A surface that mixes hydrophobic side chains with lysines, arginines and carboxylates poses a double problem: a binder must cover the nonpolar groups without depriving the charged ones of water or of a partner. The site considered here, formed by helices, strands and loops of an ABM domain-containing protein from leotiomyceta, is of this kind. The binder is a nanobody, numbered sequentially along its chain rather than by an antibody scheme. Every structure and outcome below is computed, and none rests on measurement.

The target sequence is: MPEVHIIAIFTPRLGKVERVKELLIAQCREVHEKEDYALRFLVTEQIDVDVPELALFETYTSMDDTDRHLKEPHFLTMSKILAEEDLLSKKTYVARTVTTAGFDLDREFRSQ

The starting nanobody is: QVQLQESGGGLVQAGGSLRLSCTVSGRTGSNYYDGWFRQAAGKGREFVAAMSSIGGLTYHTDSVKGRFTISKDSAKNTMYLQMNSLKPEDTAVYYCAHTDSAFPTLNPDDVDNWGQGTQVTVSS

The predicted pose of the binder on its target:
């Protein structure tokens, strides 16, 4: 089964960027420690803008593992906090994808 | 493509109960929030309650906590709002809402699809 990528973009409210970053960094630490099926989890911050969006690049071993990730206690806790503290100015974009072609940091070209 | 149909509204005396239903069809993703908003005469739509498709997470606005309970029956594609201890201030048109995201803002501007609404009137 092919690995599955998640592209997610969080849009914090004005004045809430650091709080959203704090939550996503904490999530990243939990994922690294507890989810050995998560092969990539990068929290990135938009540059050259006044109110940055935060873009996550994630890779899981399978489609089932993306569903497993969404049921983890640390994910559910973060999801609840984001909503209850009203931290986002718009809903988060999420895409689940598979590699069609390209290369990664090893520069080994892959195609399907 | 997402279609929502509310039912269960009506006239009830203060202290009474109603159960709203919303049948949802045509969802295209697995990560969404379905919920309820309400609109009192002369006001905007305000959040009441929502349920995540994931993990059973629910949210209720402070003014309804302990009185309203959101739930679902996945076999029937139906979401419910159980409304107990109703107050005249709960009088509004109640809208079922679908938001195609795991992380909605719970604001009406983020809702992707709305139902037609059902009137709830609470008399003194």
């Amino acid at each position: 089964m092919p690995e599955v990528h998640i592209i997610a973009i969080f849009t914090p409210r004005l004045g809430k960027v650091e709080r959203v970053k704090e939550l996503l960094i904490a999530q990243c630490r939990e994922v690294h420690e507890k989810e050995d099926y998560a092969l990539r989890f990068l929290v990135t911050e938009q540059i050259d803008v006044d109110v940055p969006e935060l873009a996550l690049f994630e890779t899981y071993t399978s489609m089932d593992d993306t569903d497993r990730h969404l049921k983890e206690p640390h994910f559910l806790t973060m999801s609840k906090i984001l909503a209850e503290e009203d931290l986002l100015s718009k809903k988060t974009y999420v895409a689940r994808t598979v590699t069609t072609a390209g290369f990664d940091l090893d520069r080994e070209f892959r195609s399907q | 493509q997402v279609q929502l149909q509310e039912s269960g509204g009506g006239l009830v005396q203060a202290g009474g109960s109603l159960r709203l239903s919303c049948t949802v069809s045509g969802r295209t993703g697995s990560n969404y929030y379905d919920g309820w908003f309400r609109q009192a005469a002369g006001k905007g739509r305000e959040f009441v309650a929502a349920m995540s498709s994931i993990g059973g997470l629910t949210y209720h606005t402070d003014s309804v906590k302990g009185r309203f309970t959101i739930s679902k029956d996945s076999a029937k594609n139906t979401m419910y709002l159980q409304m107990n201890s109703l107050k005249p201030e709960d009088t509004a048109v109640y809208y079922c809402a679908h938001t195609d995201s795991a992380f909605p803002t719970l604001n009406p501007d983020d809702v992707d699809n709305w139902g037609q609404g059902t009137q709830v009137t609470v008399s003194s």

At the outset, the nanobody's CDR2 lies against the helical part of the site, with Tyr59 on the target's Lys80, Ala83 and Glu84. In CDR3, Phe103 sits in a largely hydrophobic pocket formed by target Phe10, Phe75, Met78, Ser79, Leu82 and Thr92, while Asp112 forms a salt bridge with target Lys91. Each variant is built on, and compared with, the best design so far, called the incumbent. All substitutions are in the nanobody.

Ala102Val+Asn107Arg alters two CDR3 residues, an alanine with no steady contact and an asparagine that grazes target Arg13. The pair is predicted to improve binding and becomes the incumbent. Val102 reaches the target's Phe75 and Val94, and Arg107 hydrogen-bonds to the backbone of target Ser89, despite lying near the like-charged Arg13. Either the added nonpolar burial or the hydrogen bond could be responsible.

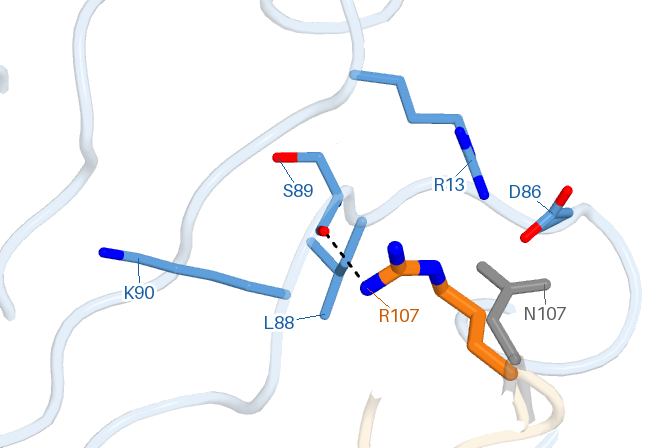
Asn107Arg near target Arg13, Asp86 and Ser89, with the old side chain gray, the new one orange and target residues blue. Throughout, dashed lines are the polar contacts of just the one model drawn; a bond that most other predictions lack is treated as absent in the text.

Leu106Tyr replaces a CDR3 leucine resting on target Ala83. It severely compromises predicted affinity and is discarded. The tyrosine still meets Ala83, but the nanobody's Ser101 loses its packing against target Lys91, so the larger ring may disturb the seating of the loop.

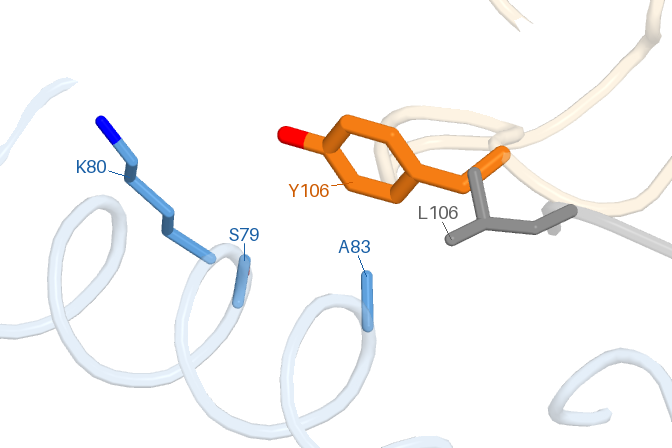
Leu106Tyr beside target Ser79, Lys80 and Ala83.

Phe103Met+Asp110Pro changes the pocket residue and a CDR3 aspartate lying against target Lys91. Computed affinity is lower than the incumbent's, which stands. Methionine stays in the pocket but gives up the target's Met78 and Val94, and proline scarcely reaches Lys91. A flexible chain plausibly fills the pocket less well than a ring, although the two effects are not separated.

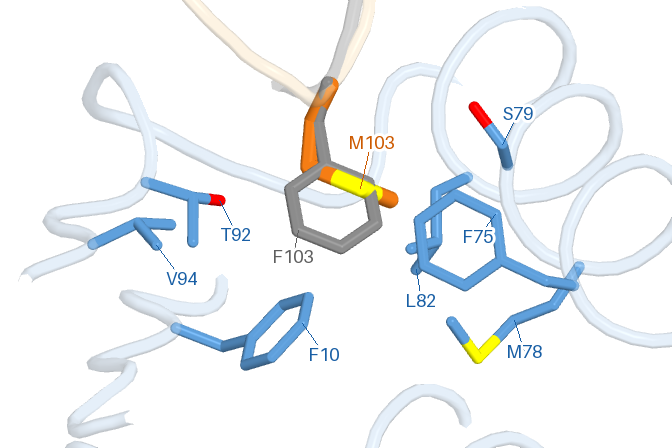
Phe103Met among target Phe10, Phe75, Met78 and Leu82.

Pro104Tyr removes a CDR3 proline that contacts the target's Ser79 and Ala83. The calculations indicate that it favors complex formation, and it is carried forward. The tyrosine only brushes Ala83, so the contacts do not explain the gain.

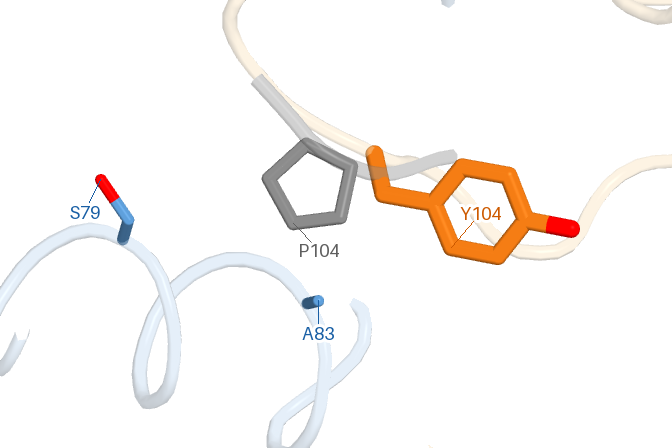
Pro104Tyr beside target Ser79 and Ala83.

Tyr59Asp+Thr99Ala replaces the CDR2 tyrosine, now on target Lys80 and Ala83, and a CDR3 threonine at the fringe of target Lys91. This variant is predicted to bind far more loosely and is rejected. Asp59 forms a salt bridge with Lys80 but also approaches the target's negative Glu84, and the backbone hydrogen bond from nanobody Thr58 to Lys80 disappears. Ala99 makes no steady contact. Either substitution could carry the penalty.

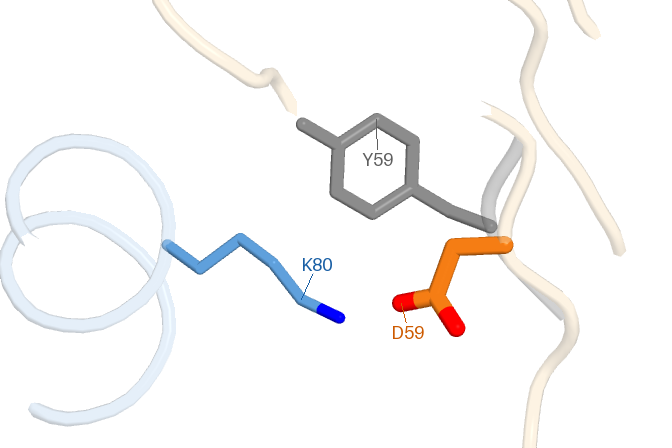
Tyr59Asp beside target Lys80, with the old binder laid onto the new pose.

Ser101Lys+Tyr104Leu+Asp110Glu alters two CDR3 residues that lean on target Lys91, along with the tyrosine near target Ala83. Together they are expected to impair binding greatly, and none is kept. No reliable pose emerges, so repulsion between Lys101 and Lys91 is only a conjecture.

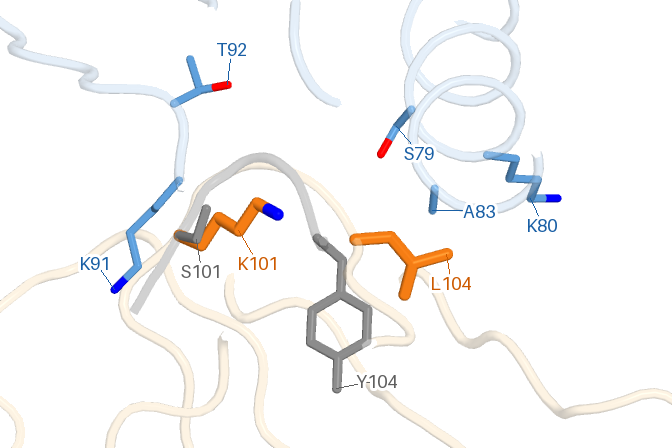
Tyr104Leu and Ser101Lys, with target Ala83, Lys91 and Thr92.

Thr99Ala, taken alone, shortens the threonine that skims target Lys91. It sharply reduces predicted affinity, leaving the incumbent in place. The loss of so marginal a contact hardly accounts for this, and an effect on the shape of CDR3 in this background is possible.

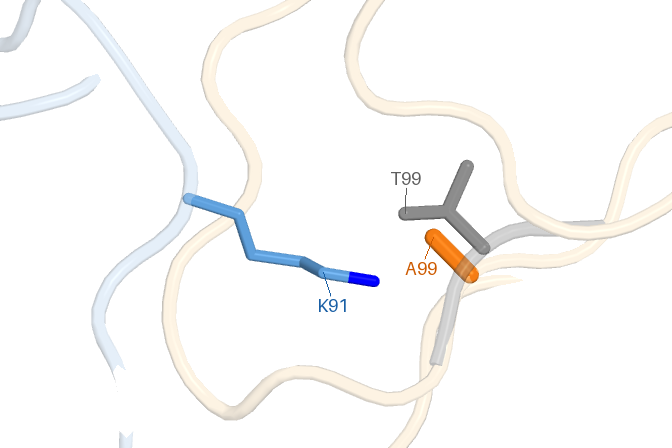
Thr99Ala beside target Lys91.

Thr99Ser+Arg107Tyr+Asp110Val changes the same threonine, the arginine near target Arg13 and the aspartate on target Lys91. Modelled affinity is far below the incumbent's, and the variant is dropped. The complex cannot be placed with confidence, so the loss cannot be traced to any contact.

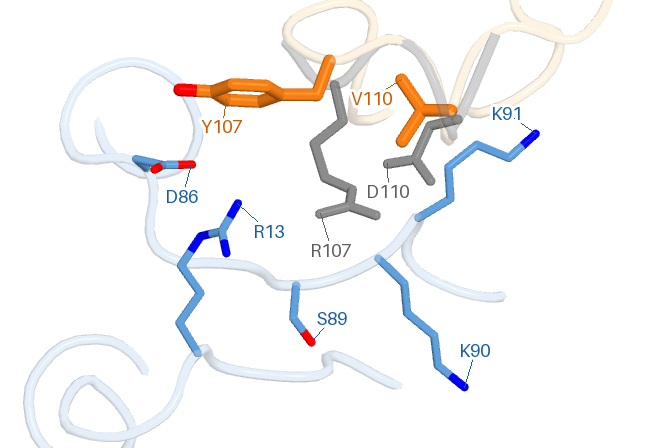
Arg107Tyr and Asp110Val near target Arg13 and Lys91, with the variant laid onto the earlier design's pose.

Tyr59Lys+Arg107Lys puts lysines in place of the tyrosine on target Lys80 and Ala83 and the arginine beside target Arg13. The calculations indicate that this strongly disfavors complex formation, and it is not retained. Lys59 contacts target Glu84 instead, Lys107 remains near a like charge, and the backbone hydrogen bonds from nanobody Thr58 and Asp100 to target Lys80 and Lys91 are lost. A lysine may be a poor replacement for the ring's broad face.

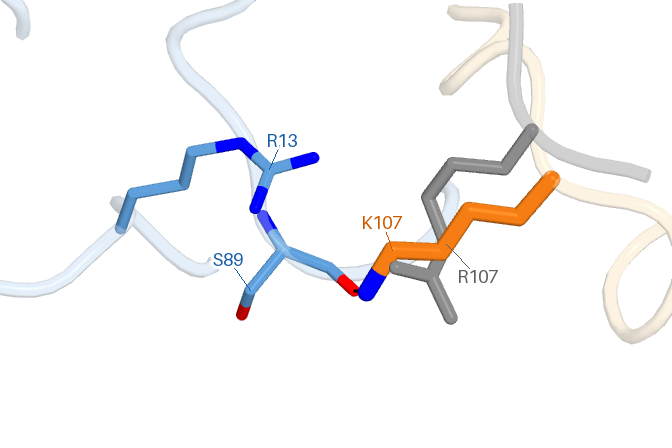
Arg107Lys beside target Arg13 and Ser89.

Tyr59Ser+Asp112Glu shrinks that tyrosine and lengthens the CDR3 aspartate paired with target Lys91. Much weaker binding is expected, and the incumbent is unchanged. Glu112 preserves the salt bridge, whereas Ser59 hardly reaches the target's Lys80 and Glu84, which makes the missing ring the likelier cause.

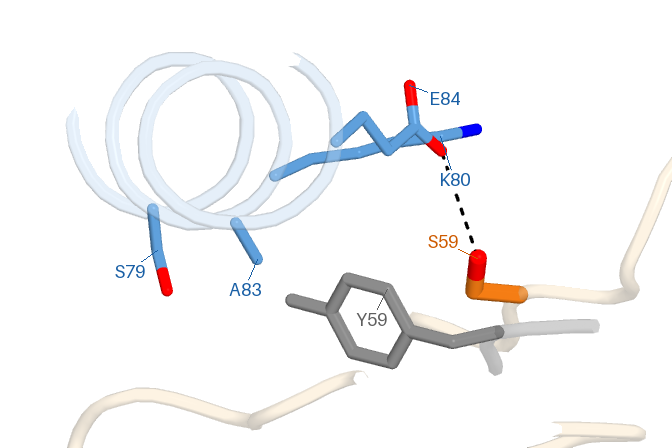
Tyr59Ser beside target Lys80, Ala83 and Glu84.

Ser52Thr+Thr99Ala+Thr105Ser combines changes at a CDR2 serine with no steady contact, the threonine near target Lys91, and a CDR3 threonine that grazes target Asp86, Leu88, Lys90 and Lys91. The combination improves predicted binding and is adopted. The new residues make almost no contact, but the loop rearranges: Phe103 moves to target Ala83 and makes a backbone hydrogen bond to target Ser79, while Tyr104 takes over the pocket. Since Thr99Ala alone was damaging, its effect apparently depends on its companions.

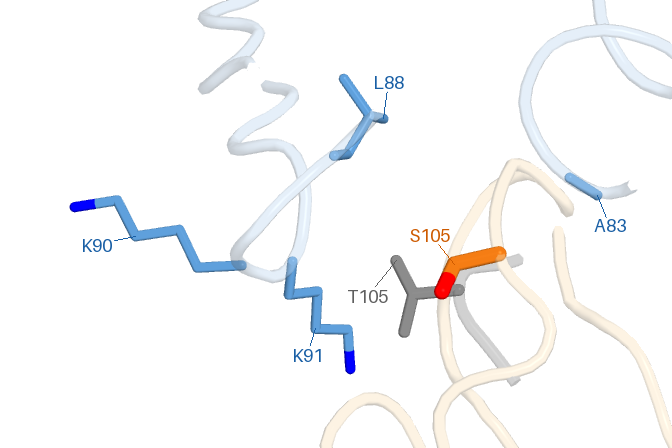
Thr105Ser with target Ala83, Leu88, Lys90 and Lys91.

Asp100Lys+Leu106Ile replaces a CDR3 aspartate now barely in reach of target Lys91 and the leucine on target Ala83. The pair compromises predicted affinity and is set aside. Lys100 makes a backbone hydrogen bond to Lys91, Ile106 shifts to target Asp86, and Phe103 returns toward the pocket. Positive charge near a lysine, or the loss of leucine's fit, might outweigh the new bond.

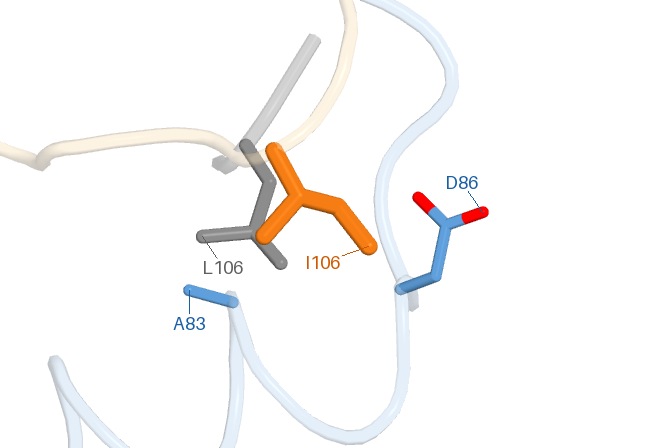
Leu106Ile beside target Ala83 and Asp86.

Phe103Tyr adds a hydroxyl to the ring that now lies on target Ala83. Its computed affinity is far lower, and phenylalanine stays. Tyr103 enters the pocket and displaces Tyr104 from the target's Phe10, Phe75 and Ser79. Burying a hydroxyl from this position may be costly, although the pocket accepts a tyrosine presented from position 104.

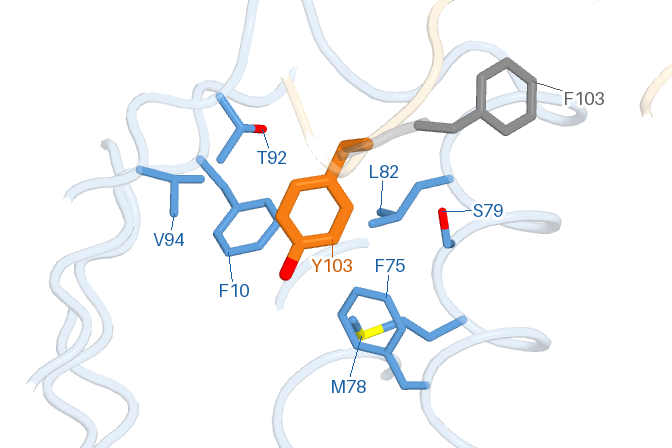
Phe103Tyr among target Phe10, Phe75, Met78 and Leu82.

Tyr104Asn+Asp110Ser replaces that pocket tyrosine and the aspartate that packs on target Lys91 and shares a backbone hydrogen bond with it. The calculations indicate that the pair favors complex formation, and it becomes the incumbent. Asn104 keeps a backbone hydrogen bond with target Ala83 and adds a hydrogen bond to target Thr92, while Ser110 still contacts Lys91. The nanobody's Ser30 and Ser101 gain hydrogen bonds to target Arg96 and the Thr92 backbone, respectively. These polar contacts may more than repay the lost aromatic packing.

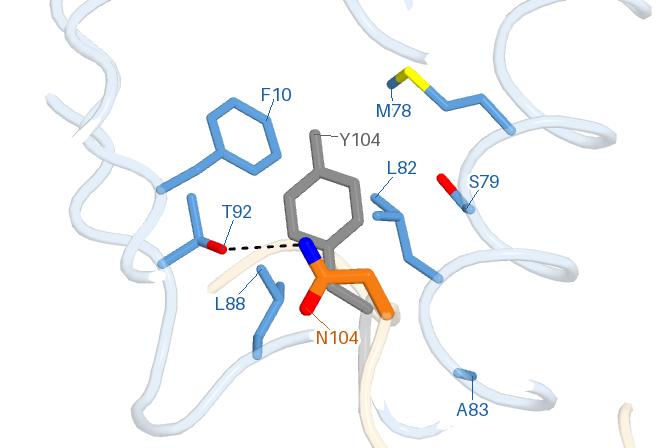
Tyr104Asn among target Ser79, Leu82, Ala83 and Thr92.

Ser105Pro+Leu106Arg+Asp112Gln changes a serine near target Ala83, the leucine resting on it, and the salt-bridge partner of target Lys91. The variant is expected to be a far looser binder and is discarded. No trustworthy pose is obtained; a constrained backbone, a charge replacing a nonpolar contact and the removal of an ion pair are all possible causes.

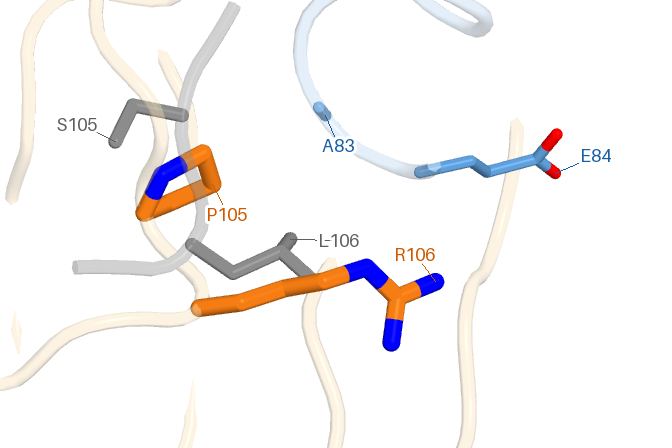
Leu106Arg and Ser105Pro beside target Ala83 and Glu84.

Tyr59Asp, now tested alone, removes a tyrosine that packs on target Lys80 and Glu84 and hydrogen-bonds to the latter. It is predicted to impair binding severely and is rejected. The model yields no dependable pose, but aspartate can neither cover the aliphatic parts of these side chains nor donate a hydrogen bond to Glu84, which it would tend to repel.

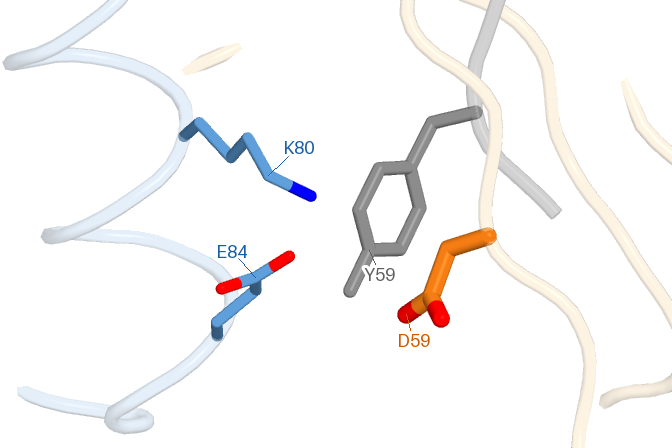
Tyr59Asp beside target Lys80 and Glu84.

Tyr59Gln+Phe103Leu replaces the same tyrosine and the phenylalanine on target Ala83. Predicted affinity falls steeply, and both rings are retained. The pose is again uncertain, though the result agrees with every earlier replacement at either position.

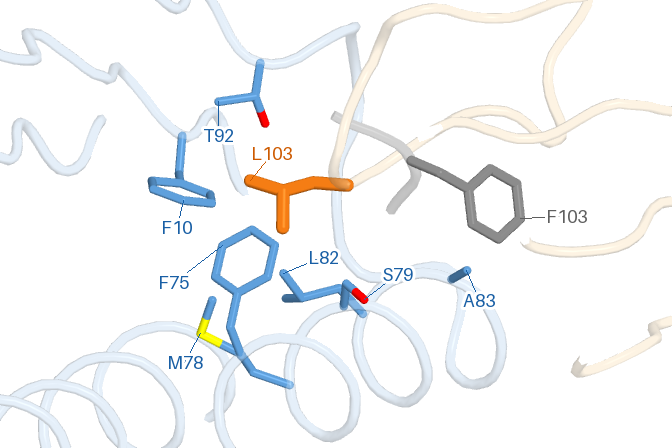
Phe103Leu with target Phe10, Phe75, Leu82 and Ala83.

Val102Ile+Asn104Phe+Ser110Pro alters the valine on target Phe75, the asparagine bonded to target Ala83 and Thr92, and the serine on target Lys91. Modelled affinity is higher than the incumbent's, and all three are kept. Ile102 spans the target's Leu70, Phe75 and Val94, Phe104 lies on its Lys80 and Ala83, and Pro110 accepts a backbone hydrogen bond from Lys91. Phe103 reoccupies the pocket. Broader nonpolar coverage is a plausible explanation, although no single substitution can be credited.

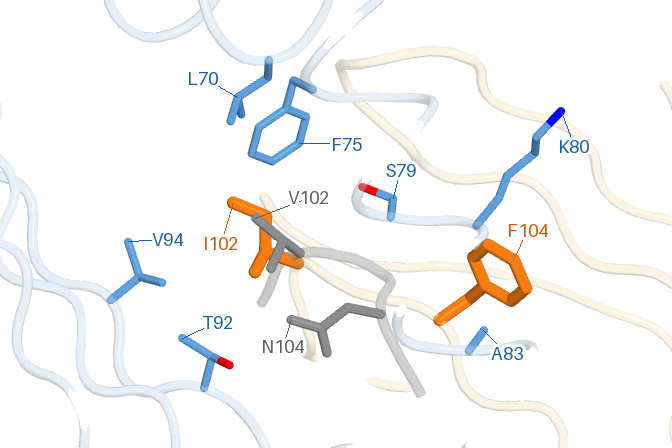
Asn104Phe and Val102Ile with target Leu70, Phe75, Lys80, Ala83 and Val94.

This variant is the best overall, with a confidently modelled interface and far better predicted binding than the start. It carries Ser52Thr+Thr99Ala+Ala102Ile+Pro104Phe+Thr105Ser+Asn107Arg+Asp110Pro.

Its sequence is: QVQLQESGGGLVQAGGSLRLSCTVSGRTGSNYYDGWFRQAAGKGREFVAAMTSIGGLTYHTDSVKGRFTISKDSAKNTMYLQMNSLKPEDTAVYYCAHADSIFFSLRPDPVDNWGQGTQVTVSS

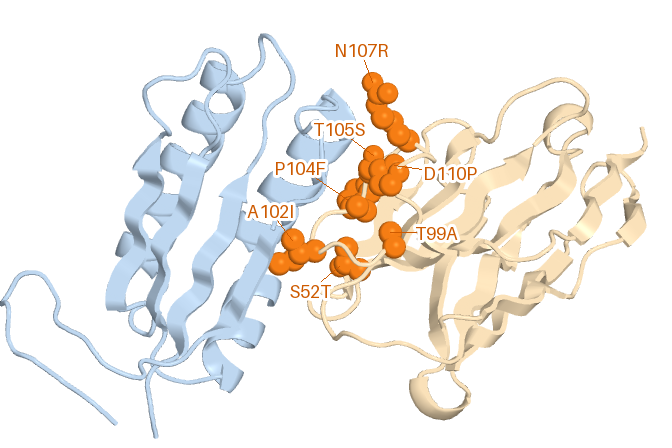
The whole final complex, with the target pale blue, the binder pale orange and the side chains that differ from the start as orange spheres.

Against this target, the predictions favor a nonpolar center in CDR3, with phenylalanine at 103 for the pocket around target Phe10 and Phe75, a branched aliphatic residue at 102 toward target Leu70 and Val94, and leucine at 106 on target Ala83. In CDR2 they favor tyrosine at 59, which can both pack across target Lys80 and Glu84 and donate a hydrogen bond. At the rim, the best design pairs Asp112 with target Lys91 and Arg107 with target Asp86, although neither pairing is tested in isolation. Positions 104 and 110 accept varied chemistry in the right context. The predictions argue against charged or smaller polar residues at 59, a hydroxyl or a nonaromatic chain at 103, a bulky ring at 106, and shortening position 99 without accompanying changes.